# Side-chain choices in a minibinder for an archaeal DNA polymerase subunit beta

The binding site on this archaeal DNA polymerase subunit beta mixes acidic, basic and nonpolar side chains across helices, strands and loops. A binder must cover the nonpolar patches while giving partners to the polar groups it shields from water. Here a helical minibinder of 67 residues is varied step by step, and each variant is built on and compared with the best design so far. All structures and effects on binding are computational predictions, not measurements.

Target sequence: MAKEWPRWSERIAEAAEEILGPCEAYVFGSTVKGTATGASDVDILIISDRIPASNRGRGMLKAEIEEKAGLPLYHPFQIHLATREEAQENPVYRSATREGKPLKPRPSSS

Starting binder: MNGEEKEDIKTLKFLQKNATPEILREMLKGFPSYGVFFNYLYEIAFFFLSKRKAYEFDAKIKSLLTQ

Backbone model:
């Protein structure tokens, strides 16, 4: 599963869009840097202003994304949910948006 | 900190100290699925703990539920 991270990452981003509507998604961490082992986690950041504020709401949302993407209960993906504000304030998430692999192009509305 | 966050940290502290397969299975009954339960525990761990400690907690929970 981790060795097939590009395919699964696209499924996760698609599921997130179906549930949340338009959102940004990035793969980041050791997998993107090529230092991951087969057992290492794959970090995915999903950015949307529709992400609920509560931990309970976020847990339910992640479970919905995982189910729609077809992930098993035990999987190597770490799905990070962040609002746009959180992604700008968190150095790890800022780095993910700059150095990570985008799964969806940013909306171009200039 | 709001009331939901106060309940979350109580849950986290309780499980850090007391988690067993029996306790986790009993708590799971209050959630719609394993997926919701695991993800809730993941969210509270990463909200309140350092990244390293949160990964350790998550790994411990998953290990206990597969016994």
């Amino acid at each position: 599963m981790a060795k097939e991270w590009p395919r699964w990452s696209e499924r996760i981003a698609e599921a997130a869009e179906e549930i949340l509507g338009p959102c940004e998604a990035y793969v980041f961490g050791s997998t993107v840097k090529g230092t991951a082992t087969g057992a290492s986690d794959v970090d995915i950041l999903i950015i949307s202003d529709r992400i609920p504020a509560s931990n309970r709401g976020r847990g339910m949302l992640k479970a919905e994304i995982e189910e729609k993407a077809g992930l098993p209960l035990y999987h190597p993906f770490q799905i990070h949910l962040a609002t746009r504000e959180e992604a700008q304030e968190n150095p790890v998430y800022r780095s993910a948006t700059r150095e990570g692999k985008p799964l969806k192009p940013r909306p171009s509305s200039s | 900190m709001n009331g939901e966050e106060k309940e979350d940290i109580k849950t986290l502290k309780f499980l850090q100290k007391n988690a067993t397969p029996e306790i986790l299975r009993e708590m799971l009954k209050g959630f719609p699925s394993y997926g919701v339960f695991f993800n809730y525990l993941y969210e509270i761990a990463f909200f309140f703990l350092s990244k390293r400690k949160a990964y350790e907690f998550d790994a411990k929970i998953k290990s206990l539920l597969t016994q």

At the start, the binder's third helix supplies most of the interface, lying against the target helix that carries Asn55, Gly59, Lys62 and Glu66.

## Step 1: Glycine 35 to arginine

Binder Gly35, in helix 3, only grazes target Ala63 and Leu73. With arginine here, predicted affinity rises far above that of the starting design.

Arg35 lies against target Ala63, Glu66, Glu67 and Leu73, forms a salt bridge with Glu66, and hydrogen-bonds to the backbone of Leu71 and Pro72. The added reach probably helps in this setting, and replacing flexible glycine may also steady the helix. The substitution is carried forward.

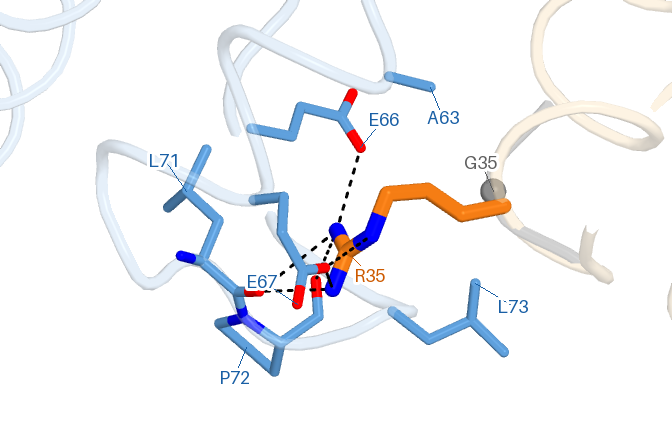
Glycine 35 to arginine near target Glu66, Glu67 and Leu73, with the old residue gray, the new one orange and target residues blue. Only one of the repeated predictions is pictured each time, with dashes for its possible hydrogen bonds; the description keeps to bonds found in a majority of the models.

## Step 2: Tyrosine 55 to lysine

Binder Tyr55, in helix 4, rests on target Gln78. Lysine in its place moves predicted binding up.

Lys55 forms a salt bridge with target Asp41, and binder Lys51 gains one with Asp43. A positive charge seems to suit this acidic patch better than an aromatic ring. Lys55 is kept.

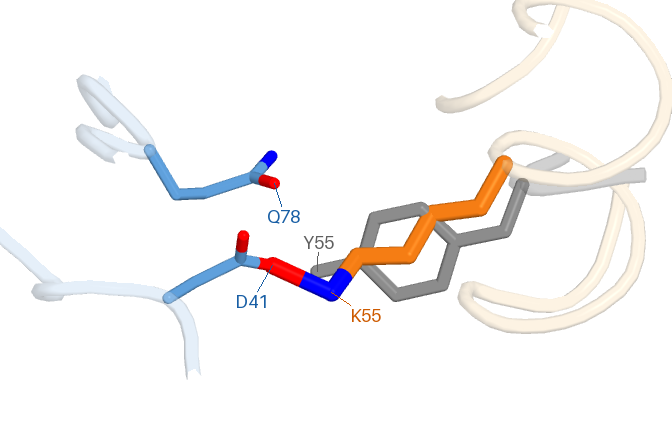
Tyrosine 55 to lysine, with target Asp41 and Gln78.

## Step 3: Lysine 51 to phenylalanine

Binder Lys51, also in helix 4, pairs with target Asp43. If you put phenylalanine here, computed binding goes down.

The ring meets target Phe28, His80 and Val92, and binder Lys55 picks up Asp43, but binder Arg35 loses its packing against Glu67. In this design, the new nonpolar contacts apparently do not repay what is given up. Lys51 stays.

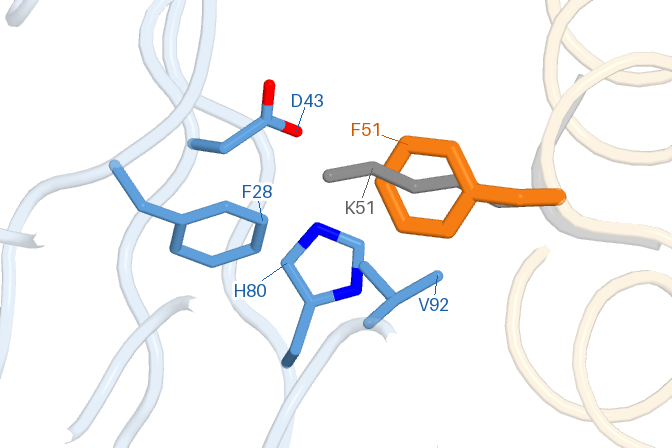
Lysine 51 to phenylalanine near target Phe28, Asp43, His80 and Val92, with the old binder laid onto the new pose.

## Step 4: Tyrosine 40 to phenylalanine

Binder Tyr40, in helix 3, leans on target Asn55 and Arg56. With phenylalanine in place, the binder is expected to bind about as well.

Both contacts persist, suggesting that the ring does the work and the hydroxyl adds little. Tyr40 is retained.

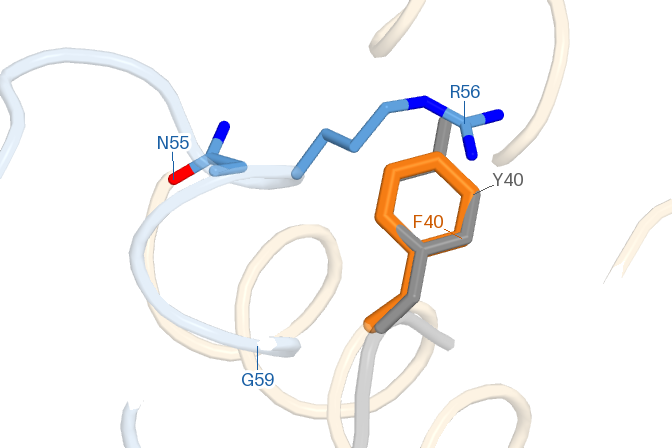
Tyrosine 40 to phenylalanine, with target Asn55, Arg56 and Gly59.

## Step 5: Aspartate 8 to glutamate, asparagine 39 to isoleucine, phenylalanine 47 to aspartate

Binder Asp8, in helix 1, hydrogen-bonds to target Asn55, which binder Phe47 touches from helix 3. Binder Asn39 sits against target Gly59 and Lys62 and hydrogen-bonds to Glu66. In short, the prediction for these three substitutions is much worse.

No reliable pose emerges, so contacts cannot explain the loss or assign it to one substitution. None is kept.

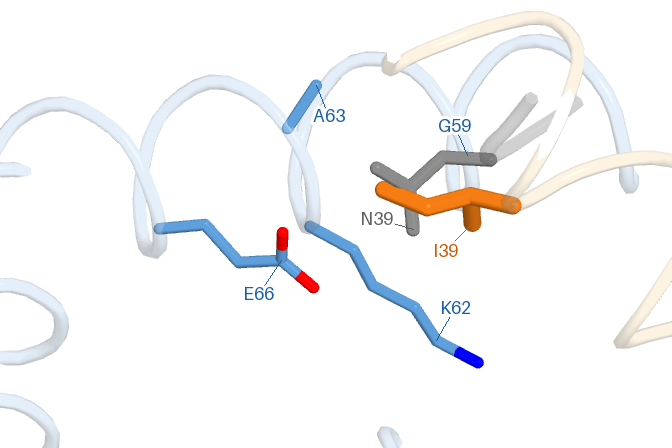
Asparagine 39 to isoleucine, with target Gly59, Lys62, Ala63 and Glu66.

## Step 6: Arginine 35 to histidine

Binder Arg35 now forms salt bridges with target Glu66 and Glu67 while holding the neighboring loop's backbone. The histidine variant's predicted affinity sinks far below the best design so far.

His35 touches target Ala63, Glu67 and Leu73 but makes none of those polar bonds. A rigid, mostly neutral ring may take up space here without satisfying the groups around it. Arg35 stays.

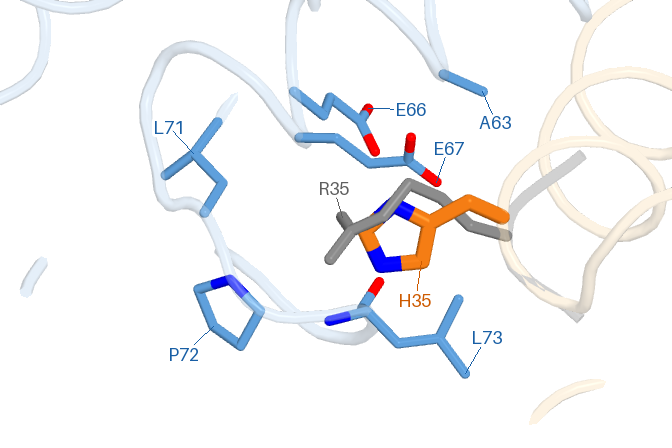
Arginine 35 to histidine, with target Ala63, Glu66, Glu67 and Leu73.

## Step 7: Asparagine 39 to glutamine

Binder Asn39, in helix 3, fits against target Gly59 and Lys62 and bonds to Glu66. Lengthening it to glutamine sends modelled binding sharply down.

Gln39 keeps these contacts and adds target Ala63, while binder Arg35 loses its salt bridge with Glu67. That hardly explains so large a drop, although the space may be too tight for a longer side chain. Asn39 stays.

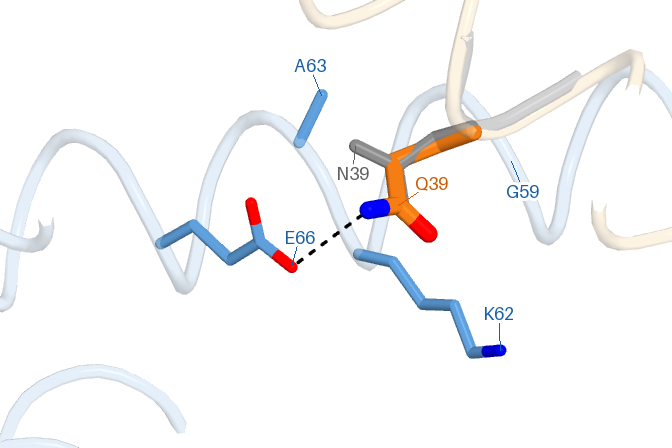
Asparagine 39 to glutamine, with target Gly59, Lys62, Ala63 and Glu66.

## Step 8: Lysine 17 to glutamine, serine 50 to asparagine, lysine 60 to leucine

Binder Lys17 in helix 1, Ser50 in a loop and Lys60 in helix 4 have no lasting contact with the target. If you make all three substitutions, predicted binding stays put.

The replacements do not engage the target either, which probably explains their tolerance. They are not carried forward.

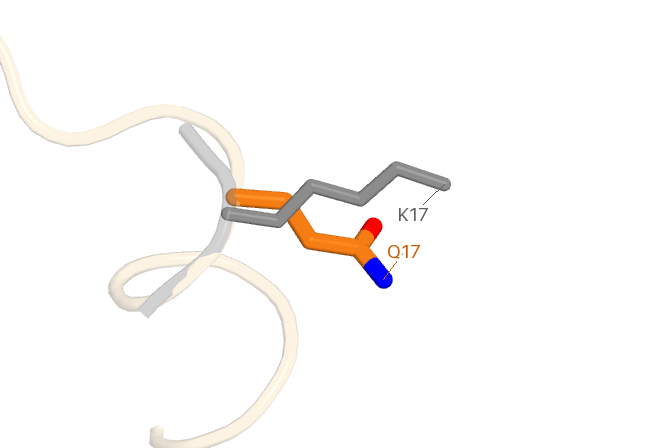
Lysine 17 to glutamine, with no target residue close enough to draw.

## Step 9: Tyrosine 34 to glutamate, tyrosine 42 to valine, lysine 51 to phenylalanine

In helix 3, binder Tyr34 rests on target Leu73, and binder Tyr42 touches and hydrogen-bonds to Gln78. Binder Lys51 pairs with target Asp43. With all three substitutions in place, the binder is predicted to bind better.

Glu34 keeps the Leu73 contact and adds a hydrogen bond to target Tyr74. Val42 only brushes target Lys62 and Gln78, while Phe51 nestles among Phe28, His80, Val92 and Tyr93. Elsewhere on the binder, Phe46 gains target Gln78, Lys55 gains Asp43, and Val36 loses Ala63.

Phe51 alone was unfavorable, so its neighbors evidently matter. Perhaps the smaller residue at 42 lets the binder settle against the target strand, but no single substitution can take the credit. All three are carried forward.

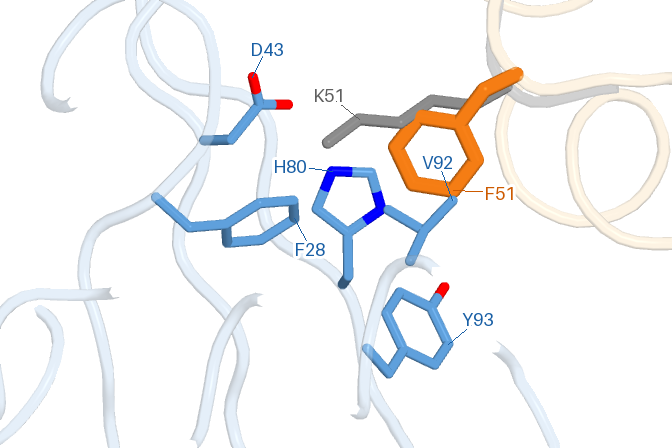
Lysine 51 to phenylalanine near target Phe28, Asp43, His80, Val92 and Tyr93, with the old binder laid onto the new pose.

## Step 10: Glutamate 34 to methionine

Binder Glu34 touches target Leu73 and hydrogen-bonds to Tyr74. In a word, the predicted effect of methionine is neutral.

Met34 keeps only the Leu73 contact. Either the hydrogen bond is worth little or nonpolar packing offsets its loss. Glu34 is retained.

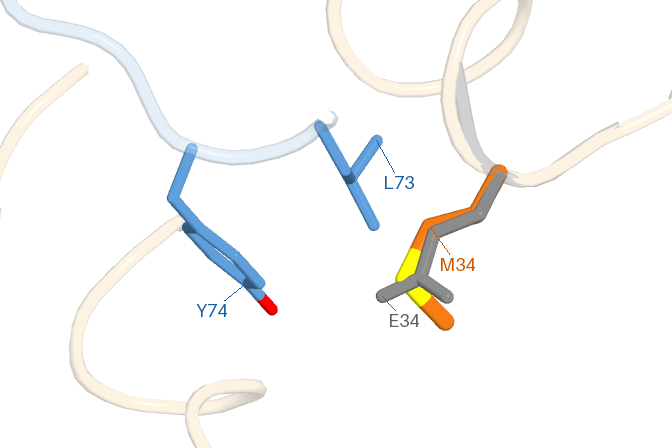
Glutamate 34 to methionine, with target Leu73 and Tyr74.

## Step 11: Arginine 35 to serine

Binder Arg35 links target Glu66 and Glu67 with the backbone of Leu71 and Pro72. The serine variant's computed affinity stays about level with the best design so far.

Ser35 scarcely reaches target Ala63, Glu66 and Leu73, and binder Phe38 and Phe51 lose Leu73 and Tyr93, respectively. The contacts do not explain this tolerance. The interface may depend less on arginine after step 9, or serine may fit more easily than histidine. Arg35 is retained.

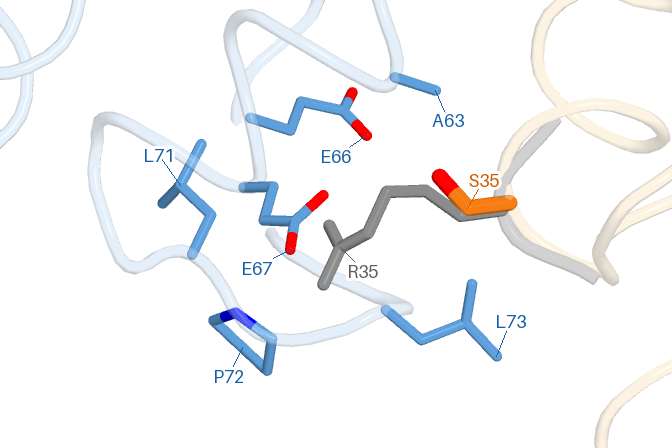
Arginine 35 to serine, with target Ala63, Glu66, Glu67 and Leu73.

## Step 12: Lysine 55 to arginine

Binder Lys55 bridges target Asp41 and Asp43. Arginine here leaves predicted binding flat.

Arg55 pairs only with Asp43. Binder Asp58 gains a hydrogen bond to target Gln78, and binder Phe51 loses Phe28. Either positive side chain appears to serve, and Lys55 stays.

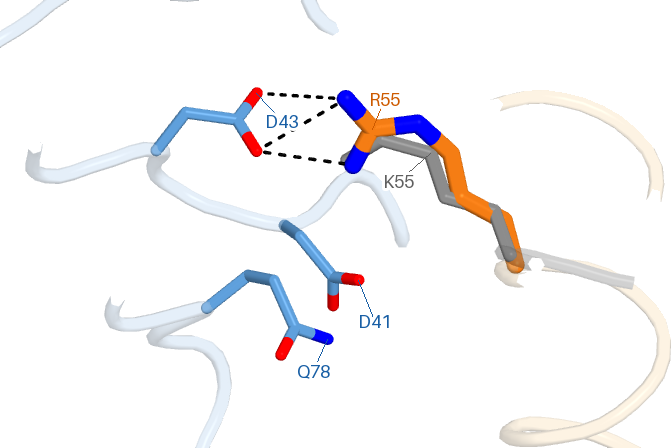
Lysine 55 to arginine, with target Asp41, Asp43 and Gln78.

## Step 13: Glutamate 34 to isoleucine, tyrosine 40 to phenylalanine, phenylalanine 46 to glutamate

Along binder helix 3, Glu34 contacts target Leu73 and Tyr74, Tyr40 contacts Asn55 and Arg56, and Phe46 contacts Gln78 and His80. If you make these substitutions together, modelled binding goes down.

Ile34 loses the Tyr74 hydrogen bond, Phe40 keeps both partners, and Glu46 trades its packing for a salt bridge with target Lys62. Since Phe40 was tolerated earlier, the cost more likely lies at 34, at 46 or in the combination. None is kept.

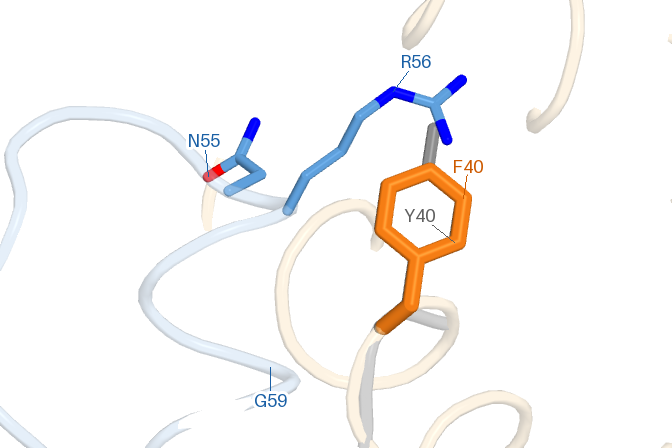
Tyrosine 40 to phenylalanine, with target Asn55, Arg56 and Gly59.

## Step 14: Glutamate 4 to histidine, arginine 35 to phenylalanine, glutamate 43 to serine

Binder Glu4, in helix 1, grazes target Ser54 and Arg56, and binder Arg35 bridges Glu66 and Glu67. Binder Glu43, in helix 3, lies along target Asn55, Arg58 and Lys62, forming a salt bridge with the lysine. With all three replaced, the binder is expected to bind far worse.

His4 makes no stable contact, Phe35 packs without polar bonds, and Ser43 reaches only target Asn55, to which it hydrogen-bonds. Binder Glu34 also loses its bond to Tyr74. Lost charge pairing and a ring at 35 are plausible causes, but they cannot be separated. The variant is set aside.

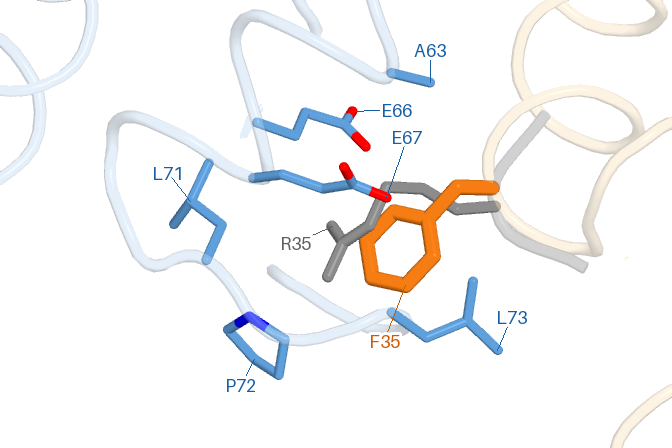
Arginine 35 to phenylalanine, with target Glu66, Glu67, Pro72 and Leu73.

## Step 15: Phenylalanine 47 to tyrosine

Binder Phe47 lies against target Asn55. Summed up in a word, the prediction for tyrosine is neutral.

Tyr47 keeps that contact, though binder Phe38 and Glu43 lose packing against target Leu73 and Lys62, respectively. Either ring seems adequate, and Phe47 stays.

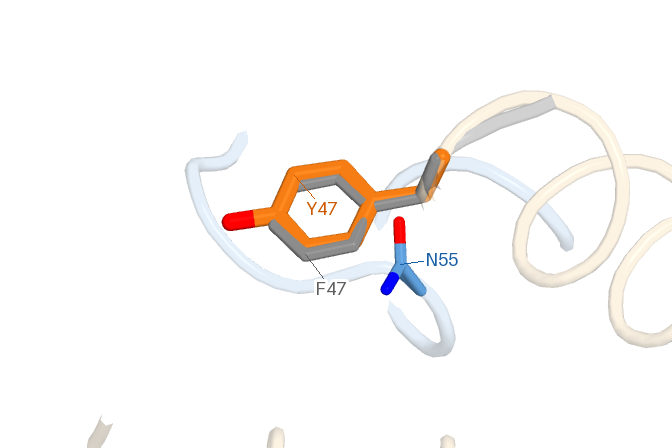
Phenylalanine 47 to tyrosine, with target Asn55.

## Step 16: Asparagine 39 to tyrosine

Binder Asn39 still contacts target Gly59, Lys62 and Glu66. The tyrosine variant's predicted affinity falls far below the best design so far.

Tyr39 keeps those partners, adds target Ala63, and hydrogen-bonds to His75 and the Leu73 backbone. However, binder Arg35 loses its bond to Pro72, and binder Phe38 loses Leu73. As with glutamine, extra bulk probably disturbs the surrounding fit even while adding contacts. Asn39 stays.

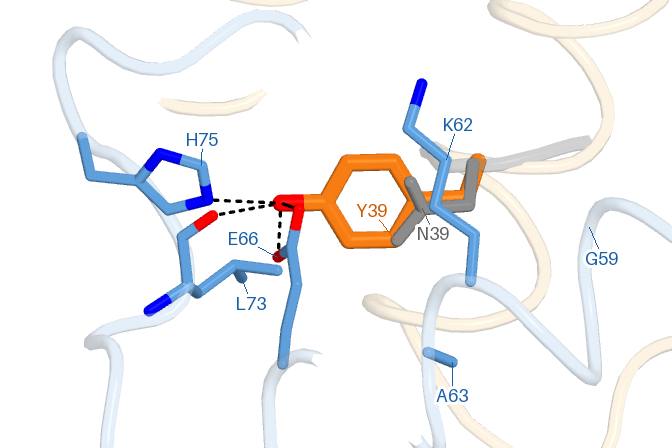
Asparagine 39 to tyrosine, with target Gly59, Lys62, Glu66, Leu73 and His75.

## Step 17: Phenylalanine 46 to glutamate

Binder Phe46 covers target Gln78 and His80. Glutamate alone at this position leaves computed binding flat.

Glu46 hydrogen-bonds to His80, perhaps compensating for the ring, while binder Phe38 and Phe51 lose target Leu73 and Tyr93, respectively. The loss in step 13 therefore points toward Ile34 or a combined effect. Phe46 is retained.

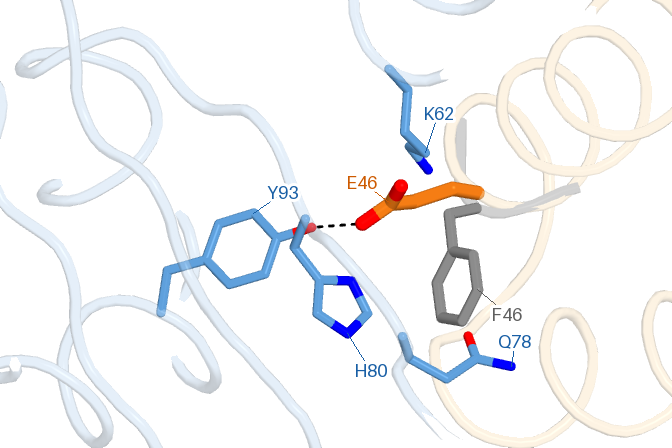
Phenylalanine 46 to glutamate, with target Lys62, Gln78, His80 and Tyr93.

## Step 18: Phenylalanine 47 to asparagine, phenylalanine 51 to lysine, threonine 66 to serine

Binder Phe47 touches target Asn55, binder Phe51 sits among Phe28, His80, Val92 and Tyr93, and binder Thr66, in helix 4, meets Tyr74. If you make all three substitutions, predicted binding goes down.

Asn47 hydrogen-bonds to target Asn55, Ser66 only skims Tyr74, and Lys51 finds no steady partner. Binder Lys55 also loses Asp43. Reduced nonpolar packing is a likely cause, though each position's share is unknown. None is kept.

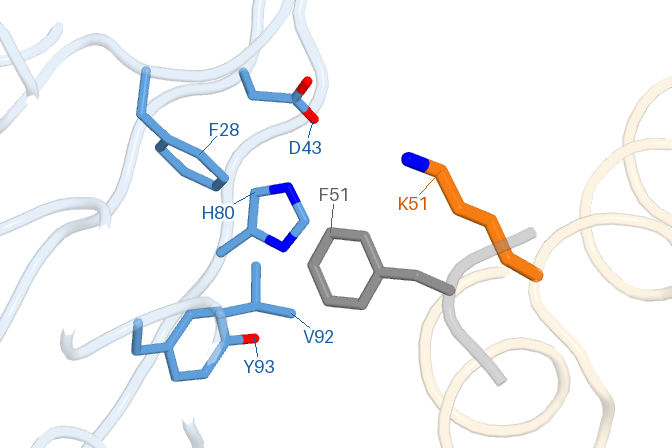
Phenylalanine 51 to lysine, with target Phe28, Asp43, His80, Val92 and Tyr93.

## Step 19: Glutamate 34 to leucine, valine 42 to isoleucine, aspartate 58 to leucine

Binder Glu34 contacts target Leu73 and Tyr74. Binder Val42 grazes Lys62 and Gln78, and binder Asp58, in helix 4, grazes Gln78. With these substitutions in place, the binder is expected to bind worse.

Leu34 keeps Leu73 but loses the hydrogen bond, Ile42 gains no contacts, and Leu58 has no steady partner. Binder Phe38 also loses Leu73. The added nonpolar bulk seems to buy no useful packing, and the variant is set aside.

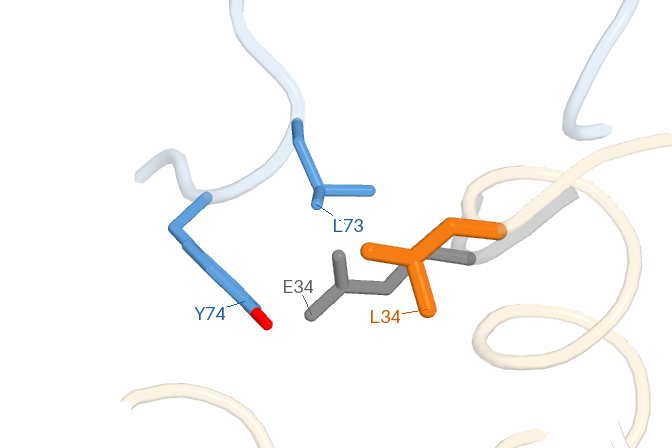
Glutamate 34 to leucine, with target Leu73 and Tyr74.

## What this target wants from a binder

The best design overall comes from step 9 and differs from the start by Glu34, Arg35, Val42, Phe51 and Lys55. Its interface is modelled with confidence, and its predicted binding is far better than that of the starting design.

Final binder: MNGEEKEDIKTLKFLQKNATPEILREMLKGFPSERVFFNYLVEIAFFFLSFRKAKEFDAKIKSLLTQ

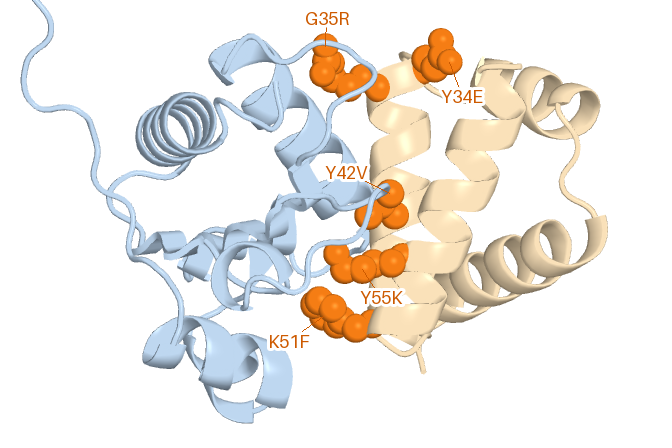
The final complex, with the target pale blue, the binder pale orange and the side chains that differ from the start as orange spheres.

The predictions favor an interface centered on binder helix 3, with compact asparagine at 39 facing target Gly59, Lys62 and Glu66. Arginine at 35 reaches the target's glutamate pair and loop backbone, although serine does about as well in the final setting. Binder Asp8, Glu43 and aromatic rings at 40 and 47 surround target Asn55, but the two acids were never changed alone.

On helix 4, the predictions favor a positive side chain at 55 for target Asp41 and Asp43. Phenylalanine at 51 suits the patch around target His80 and Val92 when accompanied by Glu34 and Val42, but not when introduced alone. Binder position 34 also accepts methionine, and 46 accepts glutamate.

The clearest things to avoid, by these predictions, are larger side chains at 39 and glycine or histidine at 35. Combinations that strip away several charge pairs or packing contacts at once are also disfavored.